# A nanobody against a helical face of a DUF2564 family protein

The site on this DUF2564 family protein from Bacillaceae posed an awkward chemical problem. Its helices presented mostly polar and acidic side chains, with a few aliphatic ones scattered among them. A binder had to bury those nonpolar patches while compensating the neighbouring polar groups for the water they lost.

Target sequence: MYVLTNEENEVYTGYNDIQDLNMSIQSAQKIVGRATMSMDEEQLEGATQAVSEARSKLVDANANSTGFDNEFLQQSEKLLSQCEEQLNEAKQ

Starting design, a 116-residue nanobody (VHH): EVQLQASGGGLVQAGGSLRLSCAASRSISSFLTLGWYRQAPGKQRELVASISRGGFIYYPDSVKGRFAISRDNAENTVYLQMNSLKPEDTAVYYCNTADSNLRQFWGQGTQVTVSS

In silico complex, binder last:
């Protein structure tokens, strides 16, 4: 990660939310991967919770977006949608 | 362009129930997310329910078990069923959607007031 800033407050205002969303998506990817390999019911429920939490953060990020972070949000949506598809297929 | 119309708010006693509706001007089946937010005077707007196109639902702990989001694709309508209402649920409630290009659409708010 690198910081591109001319104004301290502008970068810091968005930085922790972006990092939190990134970390939530990465965690969801790992949890979904483990759950779909094991097919354990508790792990699948934990993966559902993790994906739902990441989704809520992406929803909030989209709702508060000013367009500056559009490419990041589109990539986040792609990754999270992939997690949702994998988890839905495992639960069938 | 999507227009959203939220309705169903009102005054209700604590412990009561309300169902909010959000009618969309076009099909909701293609939206990535559908959600409800609320904002009380002097507070930040907070997400209270969301449902993704894949069917993943989120509620914060403050409403979990009491609120239920649902959608009716044939009616182009999103609902929020609110049960066991508390005075702290008093707020203006807004519905929100995001399309496949992440464009946001917001409805006008509907007031919910819960009296003790």

All structures and outcomes here were predicted by a model, and none was measured. Residues are numbered sequentially along each chain, not by an antibody scheme.

In the starting model, the binder's CDR2 lay against a stretch of the target that included Val51, Arg55, Glu84 and Asn88. CDR1 touched the target's Val59 and Glu77, CDR3 met the area around Asn62 and Gln74, and framework residues reached Val59 and Asp60. Each candidate was made from the incumbent, the best design up to that point, and compared with it.

## 1. Phe56Asn

Phe56Asn, in CDR2, was predicted to bind far worse than the starting design. The phenyl ring had rested against the target's Thr48, Val51, Glu84, Leu87 and Asn88, whereas the asparagine variant could not be placed reliably. A small, polar amide was probably a poor cover for the valine and leucine in this patch.

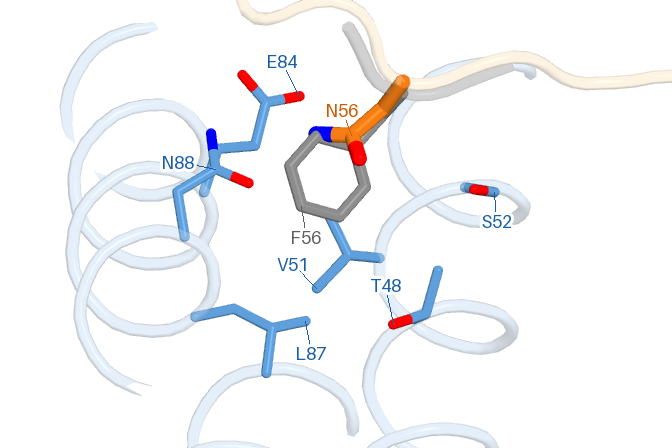
Phe56Asn laid onto the earlier pose, with the old side chain gray, the new one orange and target residues, including Val51 and Leu87, blue. Dashes in these pictures mark polar contacts in a single prediction; the discussion ignores those that don't recur across predictions.

## 2. Gly54Glu

With Gly54Glu, also in CDR2, predicted binding was far better, and this candidate became the incumbent. Glycine had offered only a backbone hydrogen bond to the target's Asn88. Glutamate kept that bond and added packing against the target's Glu84, while the binder's Asn101 gained a backbone hydrogen bond to the target's Gln74. The added contacts apparently outweighed the cost of placing a negative charge near the target's Glu85.

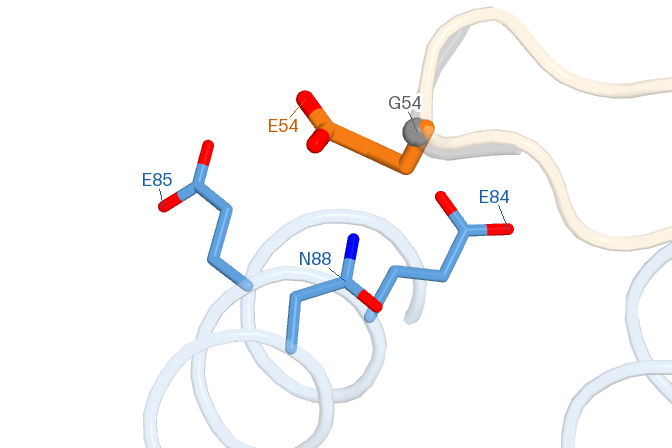
Gly54Glu with the target's Glu84, Glu85 and Asn88.

## 3. Phe56Leu and Asn101His

Combining Phe56Leu in CDR2 with Asn101His in CDR3 gave a candidate predicted to bind far worse. No dependable pose emerged, so the fate of the ring's packing site and of the bond to the target's Gln74 was unknown. Leucine is hydrophobic but lacks phenylalanine's broad, flat face, which may have mattered, although the histidine could also have been responsible.

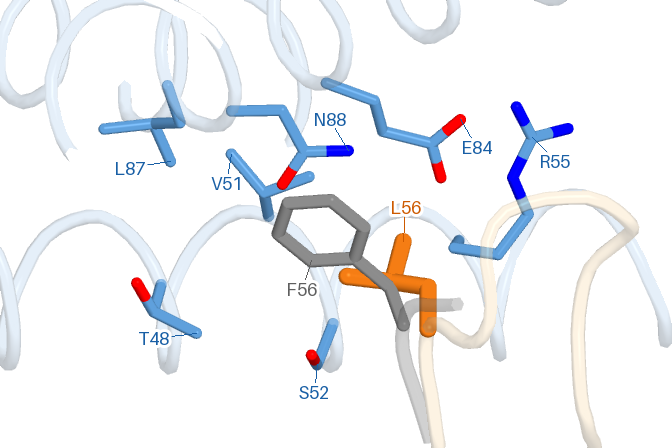
Phe56Leu laid onto the earlier pose, near the target's Thr48, Val51 and Leu87.

## 4. Gln104Asn

Shortening a CDR3 side chain through Gln104Asn improved predicted binding, and the mutation was carried forward. Glutamine had packed against the target's Asn62 and Ala63. Asparagine gave up Ala63 but stayed against Asn62 and formed a hydrogen bond to its backbone. The shorter side chain seemed to hold the amide at a more useful distance from the helix.

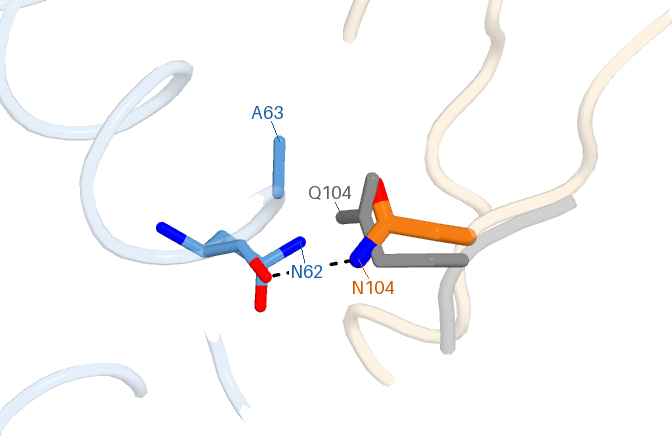
Gln104Asn with the target's Asn62 and Ala63.

## 5. Ser52Thr

The binder's Ser52Thr mutation, in CDR2, was predicted to bind far worse than the incumbent. Serine had packed on the target's Arg55 and hydrogen-bonded to Glu84. Threonine kept the packing but lost the bond, and a new contact between the binder's Asn104 and the target's Ala63 did not compensate. The extra methyl group probably kept the hydroxyl from lining up with the carboxylate.

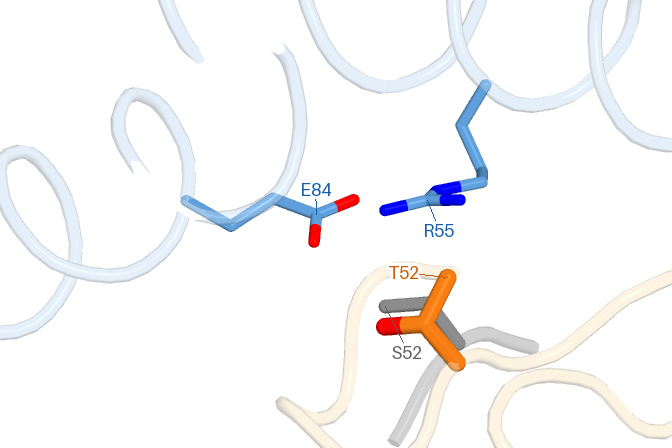
Ser52Thr with the target's Arg55 and Glu84.

## 6. Leu32Ile and Ser52Arg

Leu32Ile in CDR1 together with Ser52Arg in CDR2 made predicted binding far worse and left the pose uncertain. Leucine had touched the target's Glu77, and serine had bonded to Glu84. Arginine could in principle pair with that glutamate, but it would bring bulk and positive charge next to the target's Arg55. This made it the likelier culprit, though the mutations were not separated.

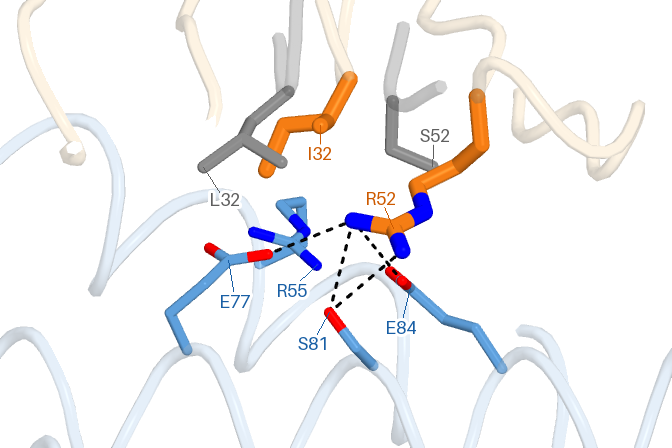
Ser52Arg and Leu32Ile with the target's Arg55, Glu77, Ser81 and Glu84.

## 7. Glu54Asp

Glu54Asp was predicted to bind worse. In the incumbent, glutamate packed on the target's Glu84 and bonded to Asn88 through both backbone and side chain. Aspartate retained only the backbone bond, and its charge lay near Glu84 instead of Glu85. Glutamate's advantage therefore appeared to depend on reach, since the same charge on a shorter side chain did not reproduce it.

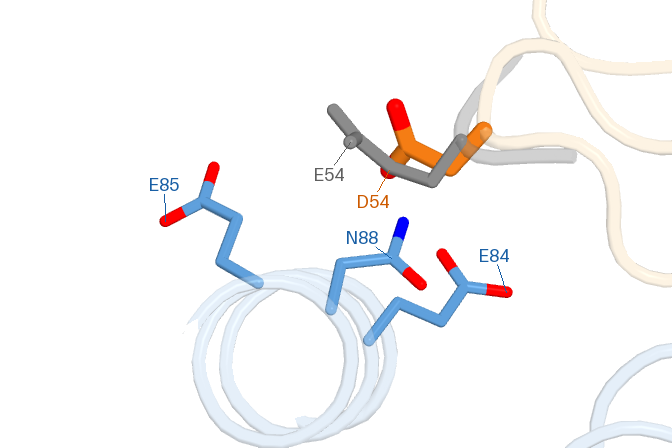
Glu54Asp with the target's Glu84, Glu85 and Asn88.

## 8. Phe56Lys

Predicted binding was far worse for Phe56Lys, which yielded no trustworthy model of the complex. Lysine might have suited the target's nearby Glu84, but a flexible, charged chain was presumably no substitute for a ring lying over Val51 and Leu87. That reading agreed with the asparagine and leucine candidates, which also lacked the ring.

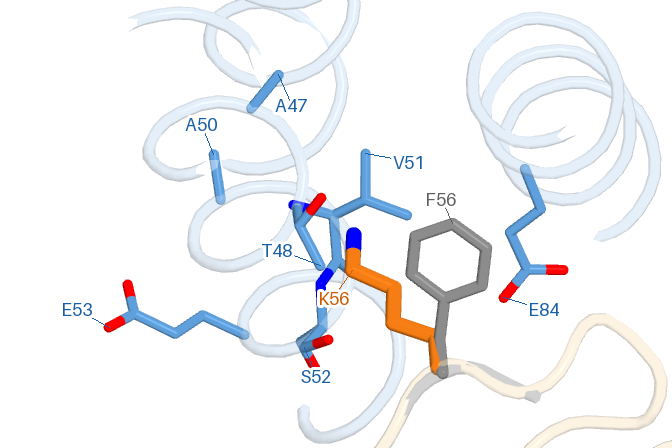
Phe56Lys laid onto the earlier pose, near the target's Thr48, Val51, Glu53 and Glu84.

## 9. Thr33Tyr and Tyr58Trp

The candidate carrying Thr33Tyr in CDR1 and Tyr58Trp in CDR2 was predicted to bind better and took over as the incumbent. Tyr33 kept threonine's packing on the target's Val59 and added a hydrogen bond to Asn62. Trp58 lay on the target's Ser52, Glu53 and Ser56, as tyrosine had. Both larger side chains could have buried more surface, and neither could be credited alone.

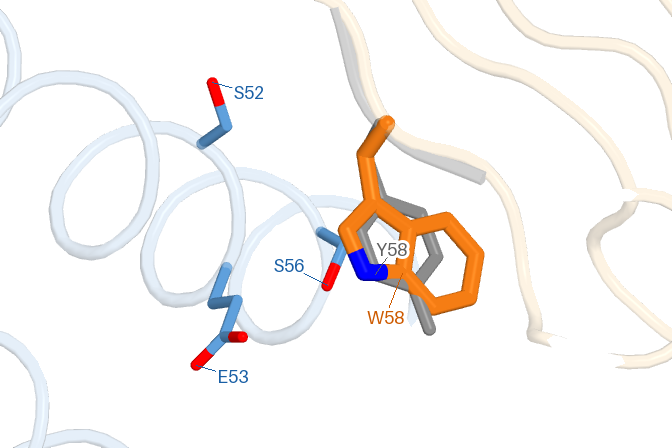
Tyr58Trp with the target's Ser52, Glu53 and Ser56.

## 10. Glu54Tyr and Leu102Trp

Glu54Tyr in CDR2 and Leu102Trp in CDR3 together produced far worse predicted binding. Tyr54 packed on the target's Glu84, Glu85 and Asn88, removing the like-charge pairing but also the hydrogen bonds to Asn88. Trp102 reached the target's Leu58 and Glu77, while losing leucine's contact with Leu73 and its backbone bond to Asn62.

Elsewhere, the binder's Ser52 lost its bond to Glu84 and Phe56 lost contact with Asn88, although Asn104 gained a bond to the target's Asn62. The bulky rings seemed to disturb the fit of their neighbours as well as their own.

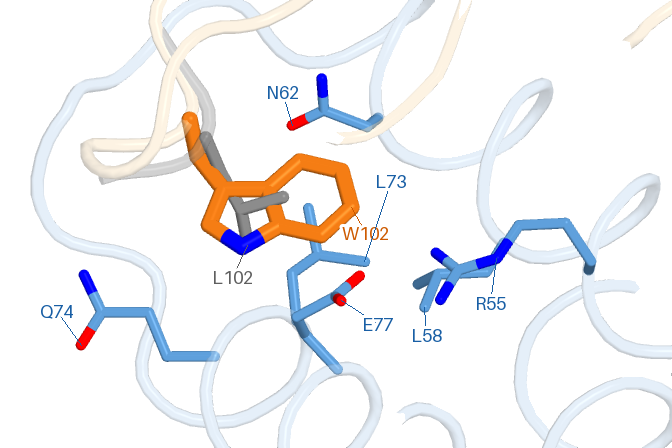
Leu102Trp with the target's Leu58, Asn62, Leu73, Gln74 and Glu77.

## 11. Leu32Arg and Ser52Tyr

Leu32Arg paired with Ser52Tyr was predicted to bind far worse, and its position on the target could not be established. Arginine might have complemented the target's Glu77, where leucine had packed, but tyrosine probably overfilled the space serine occupied by Arg55 and Glu84. Crowding would fit the threonine and arginine results at binder position 52, without clearing Arg32.

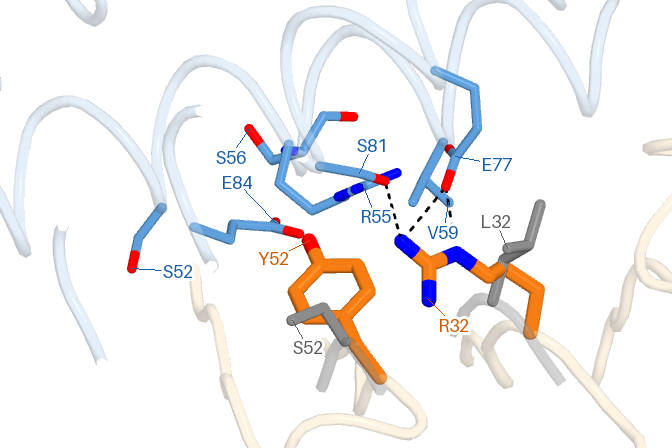
Ser52Tyr and Leu32Arg with target residues including Arg55, Glu77 and Glu84.

## 12. Leu102Tyr

On its own, Leu102Tyr worsened predicted binding. Tyrosine kept leucine's packing on the target's Leu73 and Gln74 and added Glu77, but lost both the packing and the backbone bond at Asn62. The binder's Tyr33 picked up packing on Asn62, evidently without making up the difference. As with tryptophan, the larger ring may have pushed the loop's backbone out of bonding position.

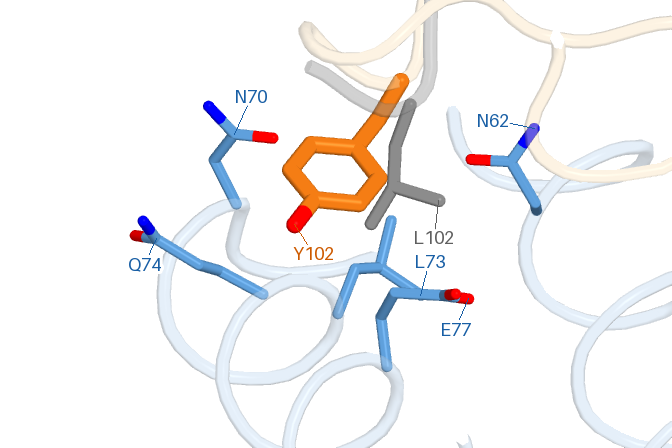
Leu102Tyr with the target's Asn62, Leu73, Gln74 and Glu77.

## 13. Leu32Met and Tyr33Phe

The CDR1 mutations Leu32Met and Tyr33Phe left predicted binding essentially unchanged, and the incumbent was retained. Methionine touched the target's Glu77 as leucine had. Phenylalanine stayed on Val59 and replaced the hydrogen bond to Asn62 with packing, while the binder's Asn104 gained a bond to that same residue. The tyrosine hydroxyl thus looked dispensable, at least in this combination.

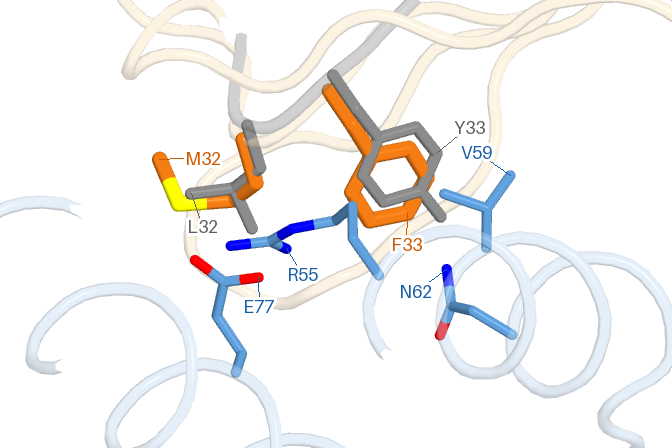
Tyr33Phe and Leu32Met with the target's Arg55, Val59, Asn62 and Glu77.

## 14. Asn96Arg

Asn96Arg, at the base of CDR3, was predicted to bind far worse. Asparagine had only grazed the target's Val59, whereas arginine bonded to that residue's backbone and packed on Ala63. The binder's Asn104 also gained a bond to the target's Asn62, but framework Trp106 lost its packing on Ala63. Displacing the tryptophan and burying an unpaired charge may have cost more than the new contacts returned.

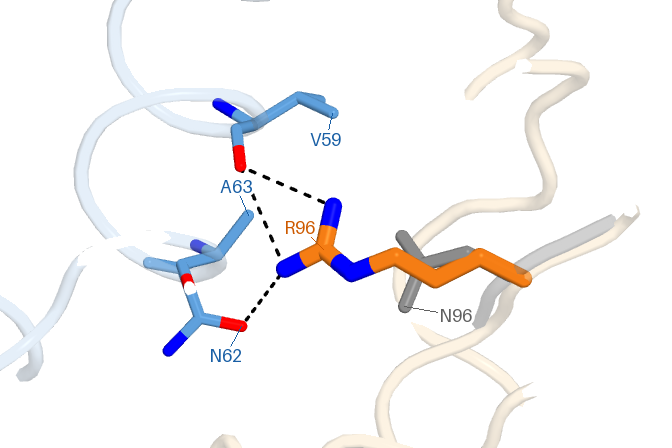
Asn96Arg with the target's Val59, Asn62 and Ala63.

## 15. Tyr33Asp

Tyr33Asp gave far worse predicted binding than the incumbent. Aspartate still touched the target's Val59 but no longer bonded to Asn62. Because the phenylalanine candidate had tolerated losing that bond, the likelier causes were the missing ring and a carboxylate pressed against a nonpolar side chain.

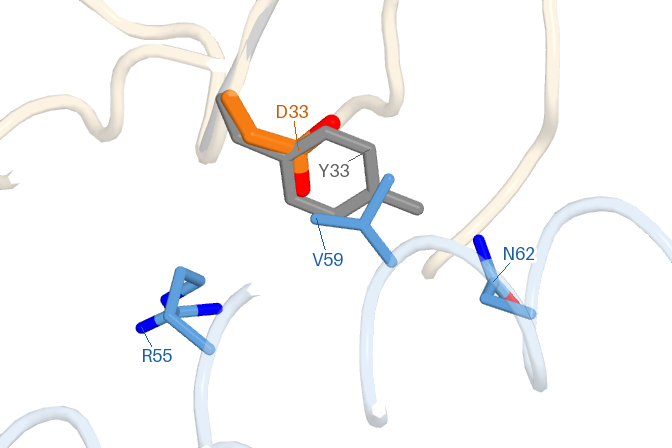
Tyr33Asp with the target's Arg55, Val59 and Asn62.

## 16. Tyr33Arg

The opposite charge, Tyr33Arg, was also predicted to bind far worse. Arginine preserved the packing on the target's Val59 and the hydrogen bond to Asn62, and the binder's Asn104 added a bond to Asn62, so the contacts did not explain the outcome. Taken with the aspartate result, it suggested that charge of either sign was costly beside Val59.

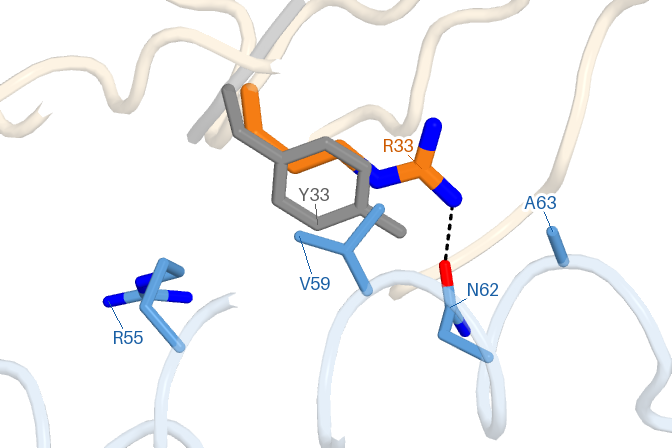
Tyr33Arg with the target's Arg55, Val59, Asn62 and Ala63.

## 17. Glu54Tyr and Ala98Asn

Glu54Tyr combined with Ala98Asn in CDR3 made predicted binding far worse. Tyr54 again exchanged hydrogen bonds to the target's Asn88 for packing, and Asn98 pressed on the target's Asn62, which alanine had scarcely reached. The binder's Tyr33 lost its bond to Asn62, and its Ser52 lost contact with both Arg55 and Glu84. Both Tyr54 candidates broke that serine's hydrogen bond, which cast suspicion on the tyrosine, although it was never tested alone.

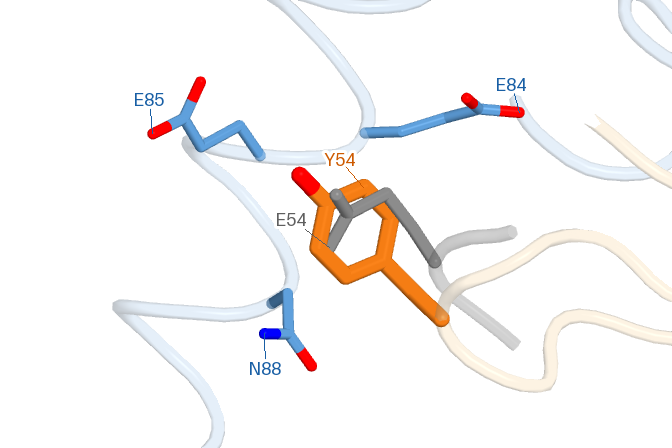
Glu54Tyr with the target's Glu84, Glu85 and Asn88.

## The best design and what the predictions favored

Candidate 9 was the best overall, carrying Thr33Tyr, Gly54Glu, Tyr58Trp and Gln104Asn. It was predicted to bind far better than the starting design, with a confidently modelled interface.

Final sequence: EVQLQASGGGLVQAGGSLRLSCAASRSISSFLYLGWYRQAPGKQRELVASISREGFIWYPDSVKGRFAISRDNAENTVYLQMNSLKPEDTAVYYCNTADSNLRNFWGQGTQVTVSS

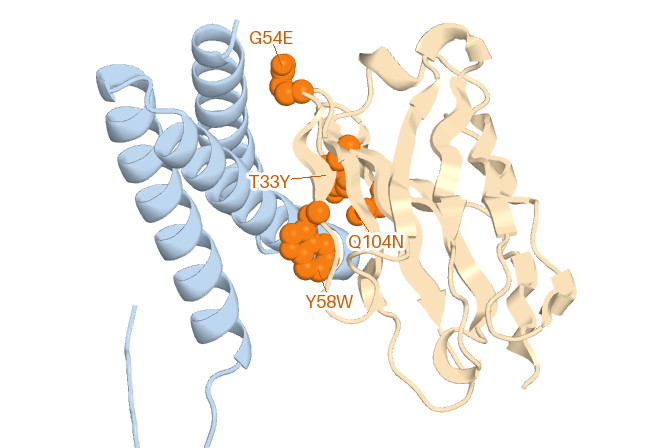
The whole final complex, with the target pale blue, the binder pale orange and the side chains that differ from the start shown as orange spheres.

In CDR2, the predictions favored Phe56 over the target's Val51 and Leu87, a small Ser52 bonding to Glu84, and a Glu54 long enough to pack there and bond to Asn88. Trp58 was accommodated on the target's Ser52, Glu53 and Ser56, though its separate value was unresolved.

Around the target's Val59 and Asn62, they favored an uncharged aromatic at binder position 33, with leucine or methionine tolerated at 32. CDR3 was best served by Leu102 against the target's Leu73 and Gln74 and by Asn104 bonding to the backbone of Asn62. The framework completed the interface, with Tyr37 and Arg45 bonding to the target's Asp60 and Asn64, Leu47 packing on Val59, and Trp106 on Ala63.

The predictions argued against removing the ring at binder position 56, enlarging 52, shortening 54 or placing charge at 33. Large aromatics at 102, and probably at 54, were also disfavored. Despite the site's acidity, every candidate that introduced arginine or lysine was predicted to bind far worse, so the better guide was a close fit that preserved the existing packing and hydrogen-bond geometry.